Minibinder mutations against a bacterial acetyltransferase

The target is a bacterial acetyltransferase.

Target sequence: MYNYVKYFFLQIYGFLLFKKRVGVFGLFKVGNIKNVKIGDNCAINPGVYISARNDVQIGDNVILSINCMLLDSSLDVSLYVQSCPKVPYLNSSTLIKDNVWIGAGAIILPGVTIEKFSIVAAGSVVTKNVPAYTVVAGNPAKIIKKLKEKN

Starting binder: MRRRRREFSEERLLEIAQQLIQAADNGDTREIRRDMSQLRRMLKEYEDDIDDEIIEFIRAVLSL

Every structure and binding outcome here comes from prediction, and none has been measured.

1. The first mutation is L to G at position 39, in the binder's second helix, where the leucine rests against target F9. The thing to know about this change is that it weakens the predicted interaction. The mutant has no reliable placement on the target. Glycine removes a hydrophobic side chain and makes a helix more flexible, and either could undermine the surface that meets F9. The starting design remains the parent.

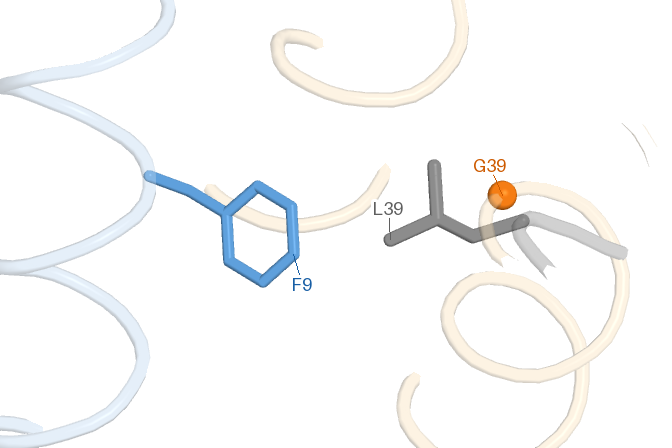
L to G at position 39 beside target F9, with the old side chain in gray, the new residue in orange and the target in blue. Only one of the repeated predictions is pictured each time, with dashes for its possible hydrogen bonds; the description keeps to bonds found in a majority of the models.

2. This mutant pairs A to M at position 17, in the first helix, with E to L at position 53, in the third. The alanine only grazes target F9, and the glutamate lies against target F15. What the pair produces is much weaker predicted binding, with no convincing bound arrangement. Methionine may be too long for its space, or the acid at 53 may be missed, but the two effects cannot be separated.

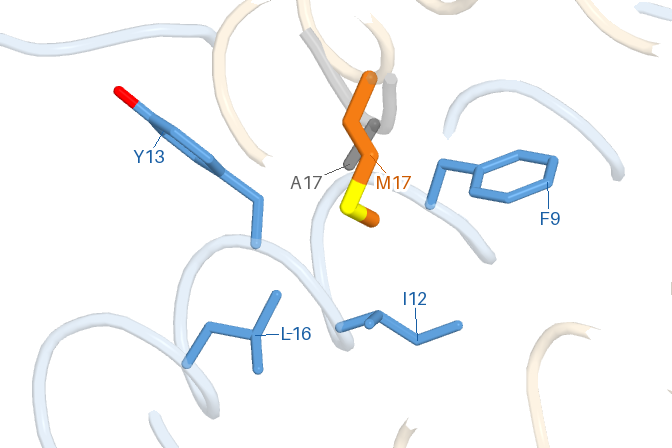
A to M at position 17, with target F9, I12, Y13 and L16.

3. Next come L to F at position 14 and E to R at position 53. The leucine contacts target Y13, L16 and L17, while the glutamate adjoins target F15. With both mutations, the design is likely a far poorer binder than the parent. Again the prediction settles on no pose. A rigid ring may fit badly where leucine sat, and arginine reverses the charge at 53, so either could be responsible.

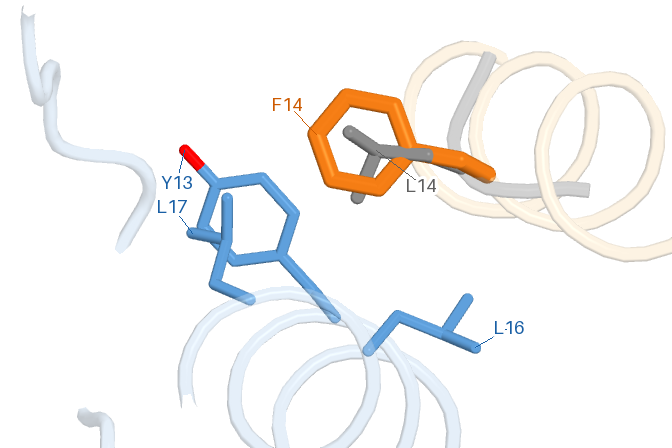
L to F at position 14, with target Y13, L16 and L17.

4. Here A to V at position 17 is made alone, replacing the methyl group that just reaches target F9. This mutant is probably tighter than the parent. Valine sits against target F9, I12 and Y13, apparently filling a hydrophobic gap that alanine left open. Elsewhere, binder E53 gains a salt bridge to target R21, and binder L64 loses touch with target F8. The mutant becomes the parent.

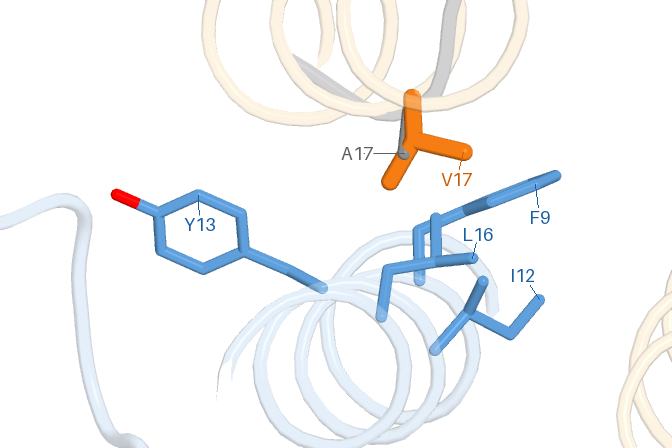
A to V at position 17, with target F9, I12, Y13 and L16.

5. Both mutations lie in the third helix: I to L at position 54, which touches target F15 and L16, and F to M at position 57, which touches target Q11, I12 and R21. The predicted verdict is an improved binder. L54 keeps the same partners, while M57 adds F15, perhaps because a flexible chain follows this surface better than a ring. Binder V17 also reaches target L16, binder T29 hydrogen-bonds to target Y2, and binder L64 returns to F8. The credit belongs to the pair, and both are carried forward.

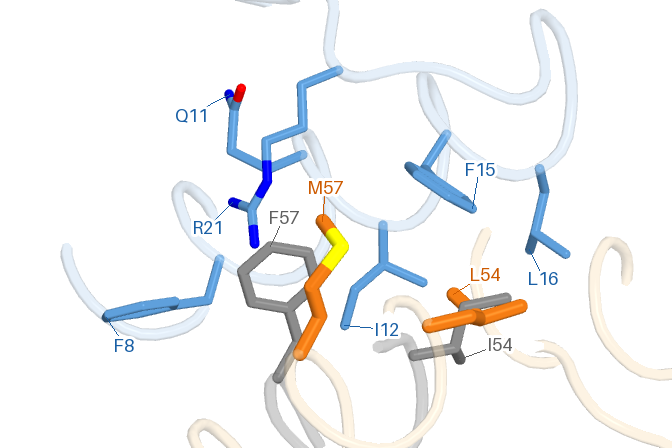
F to M at position 57 and I to L at position 54, with target F8, Q11, I12, F15, L16 and R21.

6. This mutant combines Q to Y at position 22 with E to G at position 53. In the parent, the glutamine contacts target L27, and the glutamate lies on target F15 while pairing with target R21. Its computed affinity comes out lower than the parent's. Neither new residue holds a steady contact, although binder L54 picks up target I12. Losing the salt bridge and putting glycine in a helix are plausible costs, as is losing the L27 contact. The parent stays.

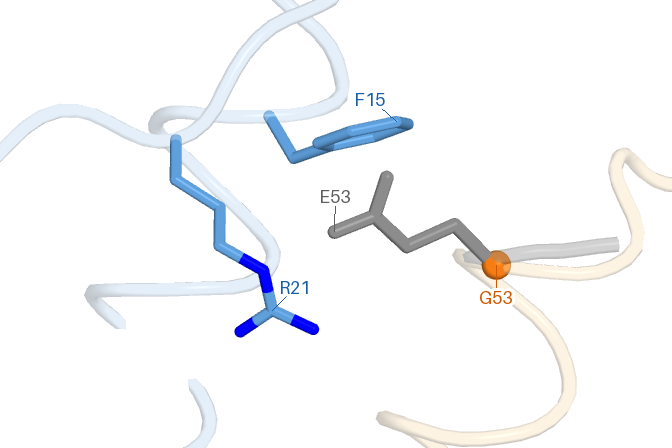
E to G at position 53, with target F15 and R21.

7. The mutations are I to L at position 21 and I to T at position 58. Binder I21 nestles among target K6, F9, L10, Y13 and L27, and binder I58 meets target I12. Together they greatly weaken the predicted interaction. Both new residues keep the old partners, so those contacts do not explain the drop. Binder L54 gains I12, but binder D25, T29 and L64 lose contacts with target K6, Y2 and F8, respectively. Altered shape at 21 or a hydroxyl in hydrophobic surroundings at 58 may disturb the wider fit.

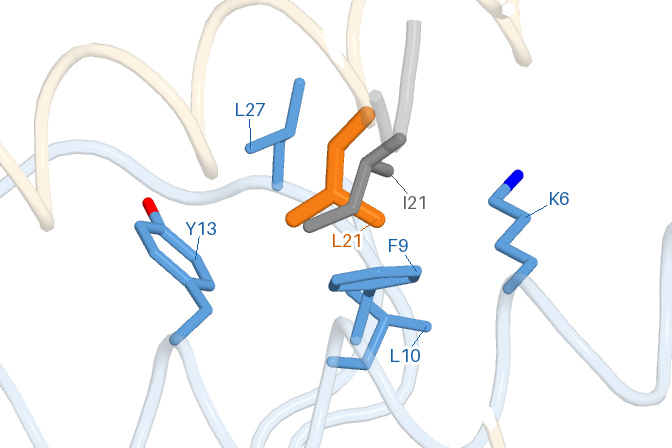
I to L at position 21, with target K6, F9, L10, Y13 and L27.

8. Two side chains are shortened, E to D at position 10 and M to A at position 57. The glutamate leans on target L16 and pairs with target K19, while the methionine spans target Q11, I12, F15 and R21. What this produces in the model is much weaker binding. D10 keeps the salt bridge but loses L16, and A57 only brushes I12. The bridge from binder E53 to R21 also goes, as do contacts from binder I21 to target K6 and binder D51 to F15. Uncovering the patch around F15 probably contributes, though neither mutation is isolated.

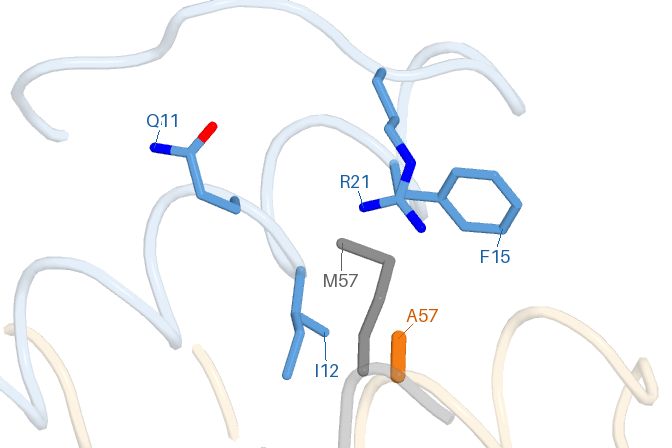
M to A at position 57, with target Q11, I12, F15 and R21.

9. Aromatic rings enter through I to F at position 21 and M to W at position 57. The isoleucine occupies the patch around target F9, L10 and Y13, and the methionine the one around target I12 and F15. The result is likely a far poorer binder than the parent. No dependable pose emerges, which suggests that at least one of these sites cannot take the extra bulk.

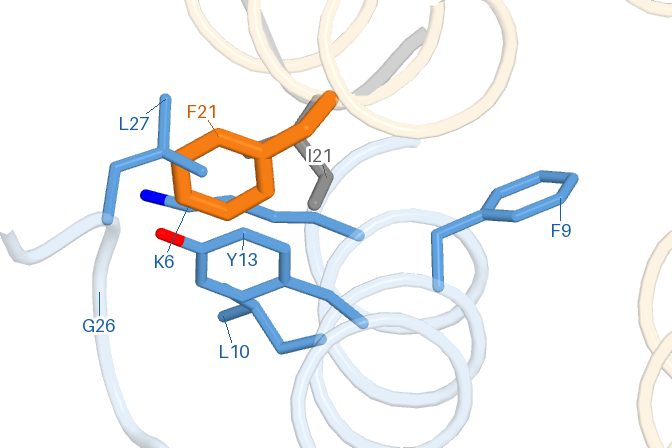
I to F at position 21, overlaid on the parent's pose, with target K6, F9, L10, Y13, G26 and L27.

10. The same positions, facing the same two patches, now receive I to W at position 21 and M to V at position 57. This mutant is probably much looser than the parent. It docks differently, with the two positions roughly trading places: W21 meets target Q11, I12, F15 and R21, while V57 meets target K6, F9, L10 and L27. One reading is that the latter patch prefers a compact, branched side chain to a large ring. The parent is unchanged.

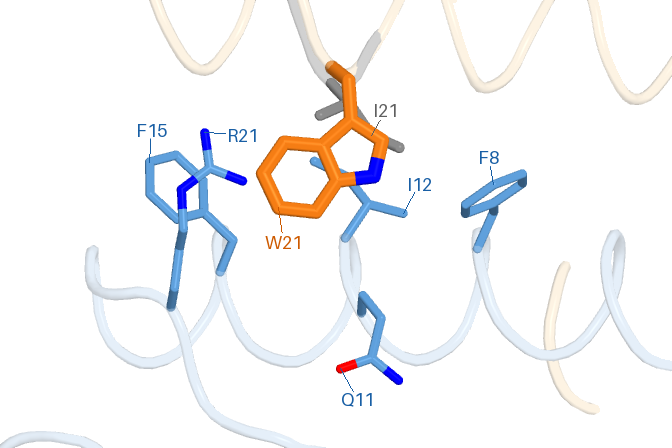
I to W at position 21, with the parent overlaid on the mutant's pose and target F8, Q11, I12, F15 and R21 drawn.

11. The single mutation D to E at position 25 lengthens an acid that both rests on target K6 and forms a salt bridge with it. The predicted verdict is an equivalent binder. E25 keeps the bridge, although neither it nor binder I21 now packs against the lysine. The charge pairing seems to matter more than the exact chain length. The parent retains aspartate.

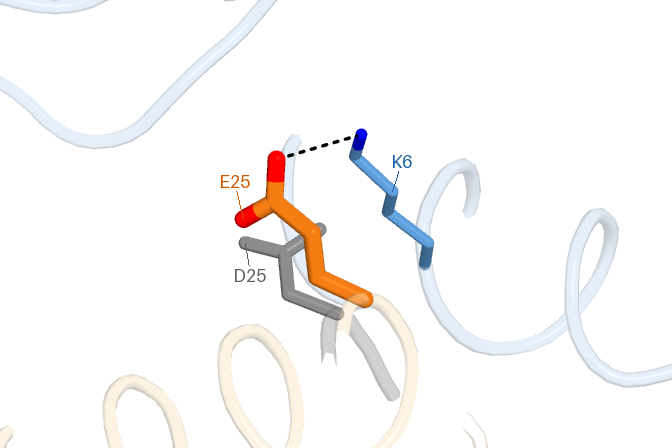
D to E at position 25, with target K6.

12. This mutant carries L to I at position 20, against target F9, and V to A at position 61, against target F8 and F9. Its affinity is predicted to be higher than the parent's. Both new residues keep the same partners, and binder I21 loses target K6, so the contacts offer no clear explanation. Alanine favors a helix more than valine does, and the pair may seat the aromatic rings more comfortably. Both mutations pass into the new parent.

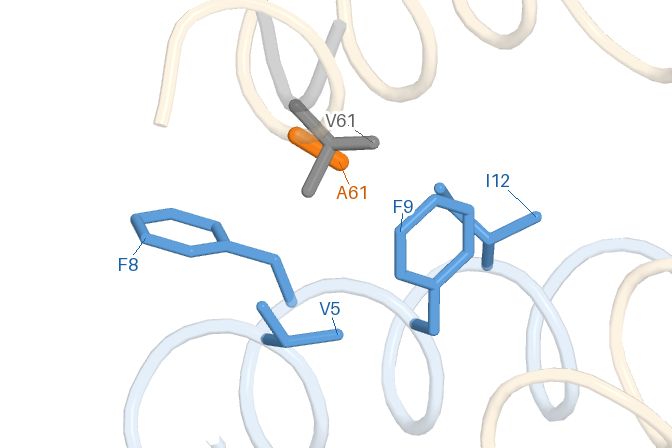
V to A at position 61, with target V5, F8, F9 and I12.

13. The mutation L to K at position 39 puts a charge where leucine meets target F9. The thing to know here is that the modelled interaction weakens sharply. K39 makes no lasting contact with the target. Taken with the glycine mutant, this suggests that the position needs hydrophobic bulk, to cover F9 and perhaps to hold the binder's own helices together.

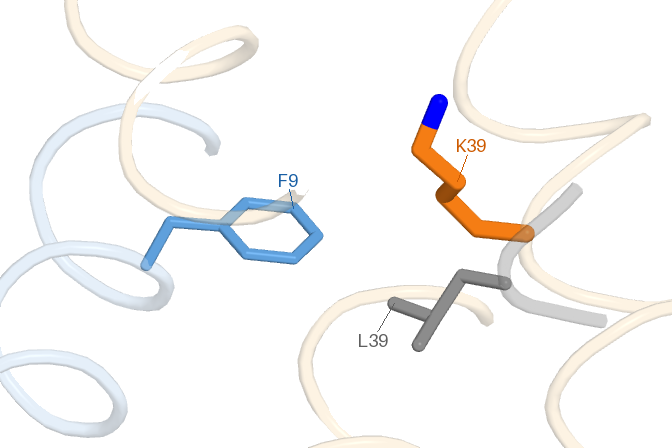
L to K at position 39, with target F9.

14. Here D to N at position 25 neutralizes the partner of target K6, and M to I at position 57 replaces the chain lying across target Q11, I12, F15 and R21. The pair produces much weaker predicted binding. N25 has no stable partner, binder E10 leaves target L16, and I57 turns up beside target K6, L10 and L27, much as valine did. Losing the charge may loosen the original orientation, or an early branch at 57 may favor the other patch. Neither mutation is kept.

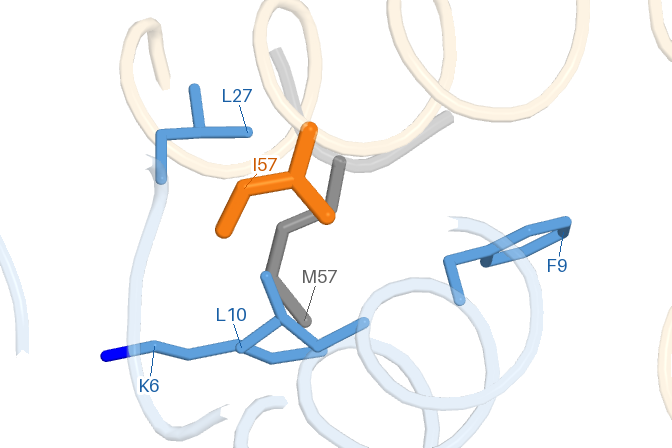
M to I at position 57, with the parent overlaid on the mutant's pose and target K6, F9, L10 and L27 drawn.

15. The mutation L to Q at position 64 alters the binder's C-terminal residue, which touches target Y4 and F8. This mutant is likely on par with the parent. Glutamine stays against F8 and gives up Y4. A residue at the end of a chain is often mobile and partly exposed, which may be why a polar replacement costs so little. The parent keeps leucine.

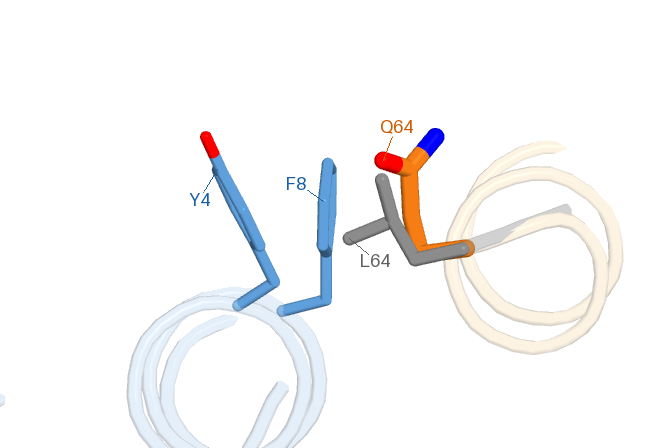
L to Q at position 64, with target Y4 and F8.

16. Now N to R at position 26, where the asparagine has no regular target partner, accompanies L to Q at position 64, beside target Y4 and F8. In binding, this mutant is probably indistinguishable from the parent. R26 finds no partner either, Q64 again holds only F8, and binder I21 regains target K6. Since glutamine alone was neutral, arginine appears to add nothing, and the parent stands.

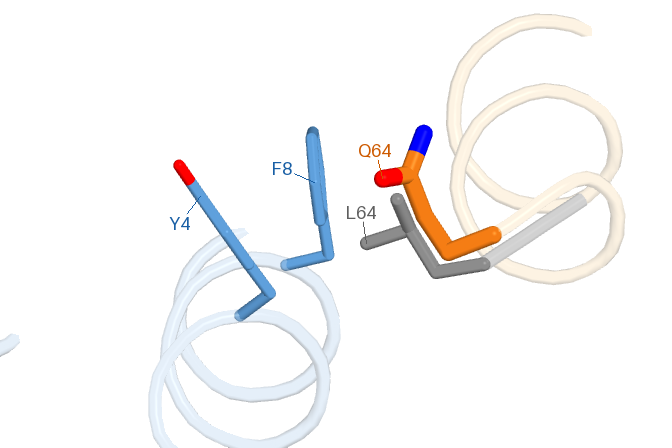
L to Q at position 64 in the double mutant, with target Y4 and F8.

17. Two residues in the first helix grow, V to I at position 17 and I to Y at position 20. The valine contacts target F9, I12, Y13 and L16, and the isoleucine contacts F9. The computed verdict is an impaired binder. I17 loses L16, while Y20 extends to target V5 and K6. Binder A60 and L64 gain target F8 and V5, respectively, but binder D25 no longer packs against K6. The added bulk may shift the helix, so that reaching new residues does not improve the fit. The parent is retained.

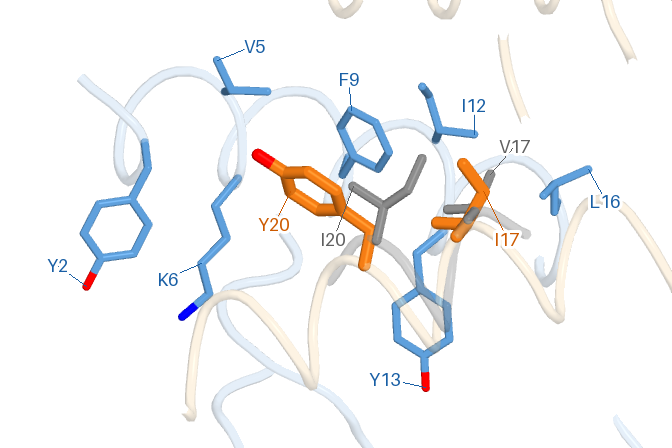
V to I at position 17 and I to Y at position 20, with target Y2, V5, K6, F9, I12, Y13 and L16.

18. The mutation L to A at position 14 trims a side chain lying against target Y13 and L16. The predicted affinity is lower than the parent's. Alanine loses Y13 and scarcely reaches L16, probably leaving hydrophobic surface uncovered. With the earlier phenylalanine mutant in mind, leucine looks about the right size, although only the alanine was tried alone.

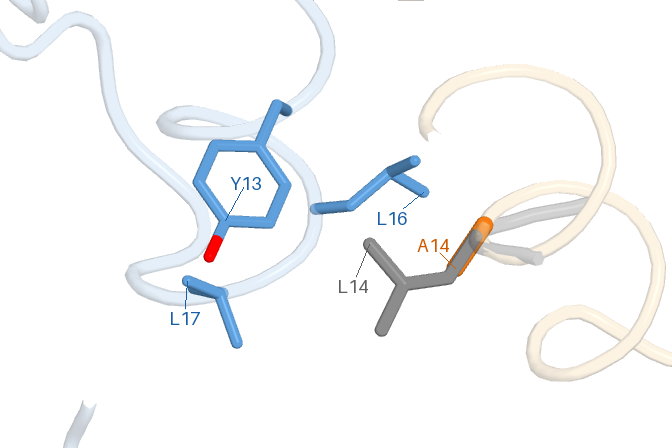
L to A at position 14, with target Y13, L16 and L17.

The best design overall is mutant 12, which has a confidently modelled interface and is predicted to bind far better than the start. It carries A to V at position 17, L to I at 20, I to L at 54, F to M at 57 and V to A at 61.

Final binder: MRRRRREFSEERLLEIVQQIIQAADNGDTREIRRDMSQLRRMLKEYEDDIDDELIEMIRAALSL

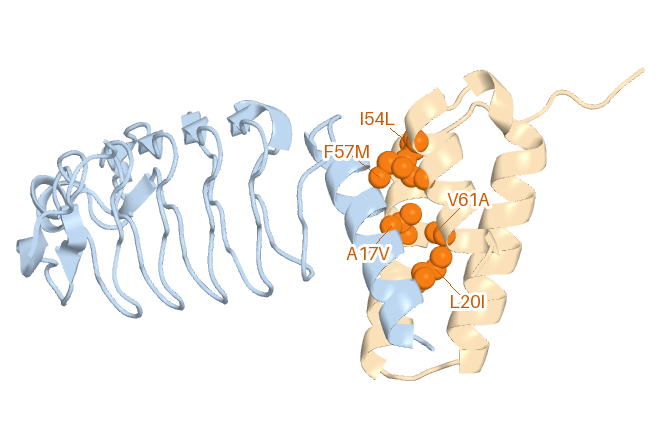
The final complex, with the target in pale blue, the binder in pale orange and side chains that differ from the start as orange spheres.

The predictions favor a closely fitted aliphatic surface around the target's N-terminal helical stretch, especially F9, I12, Y13, F15 and L16. On the binder, single mutations support valine over alanine at 17, leucine over alanine at 14, and a hydrophobic residue at 39. The modelled interface also rests on isoleucine at 21 beside target L10 and L27, flexible methionine at 57 across target I12 and F15, and leucine at 54 and isoleucine at 58 nearby. Isoleucine at 20 and alanine at 61 suit the target's F9 and F8 rings. These latter preferences all come from paired mutations and are less certain.

Around that core, the favored design places binder acids at 10, 25 and 53 opposite target K19, K6 and R21. Position 25 accepts either acid, and positions 26 and 64 tolerate the polar replacements tried. The predictions argue against glycine or lysine at 39 and against trimming 14. More tentatively, they disfavor large rings at 14, 20, 21 or 57, residues longer than valine at 17, short or β-branched side chains at 57, and removing the acids at 25 and 53.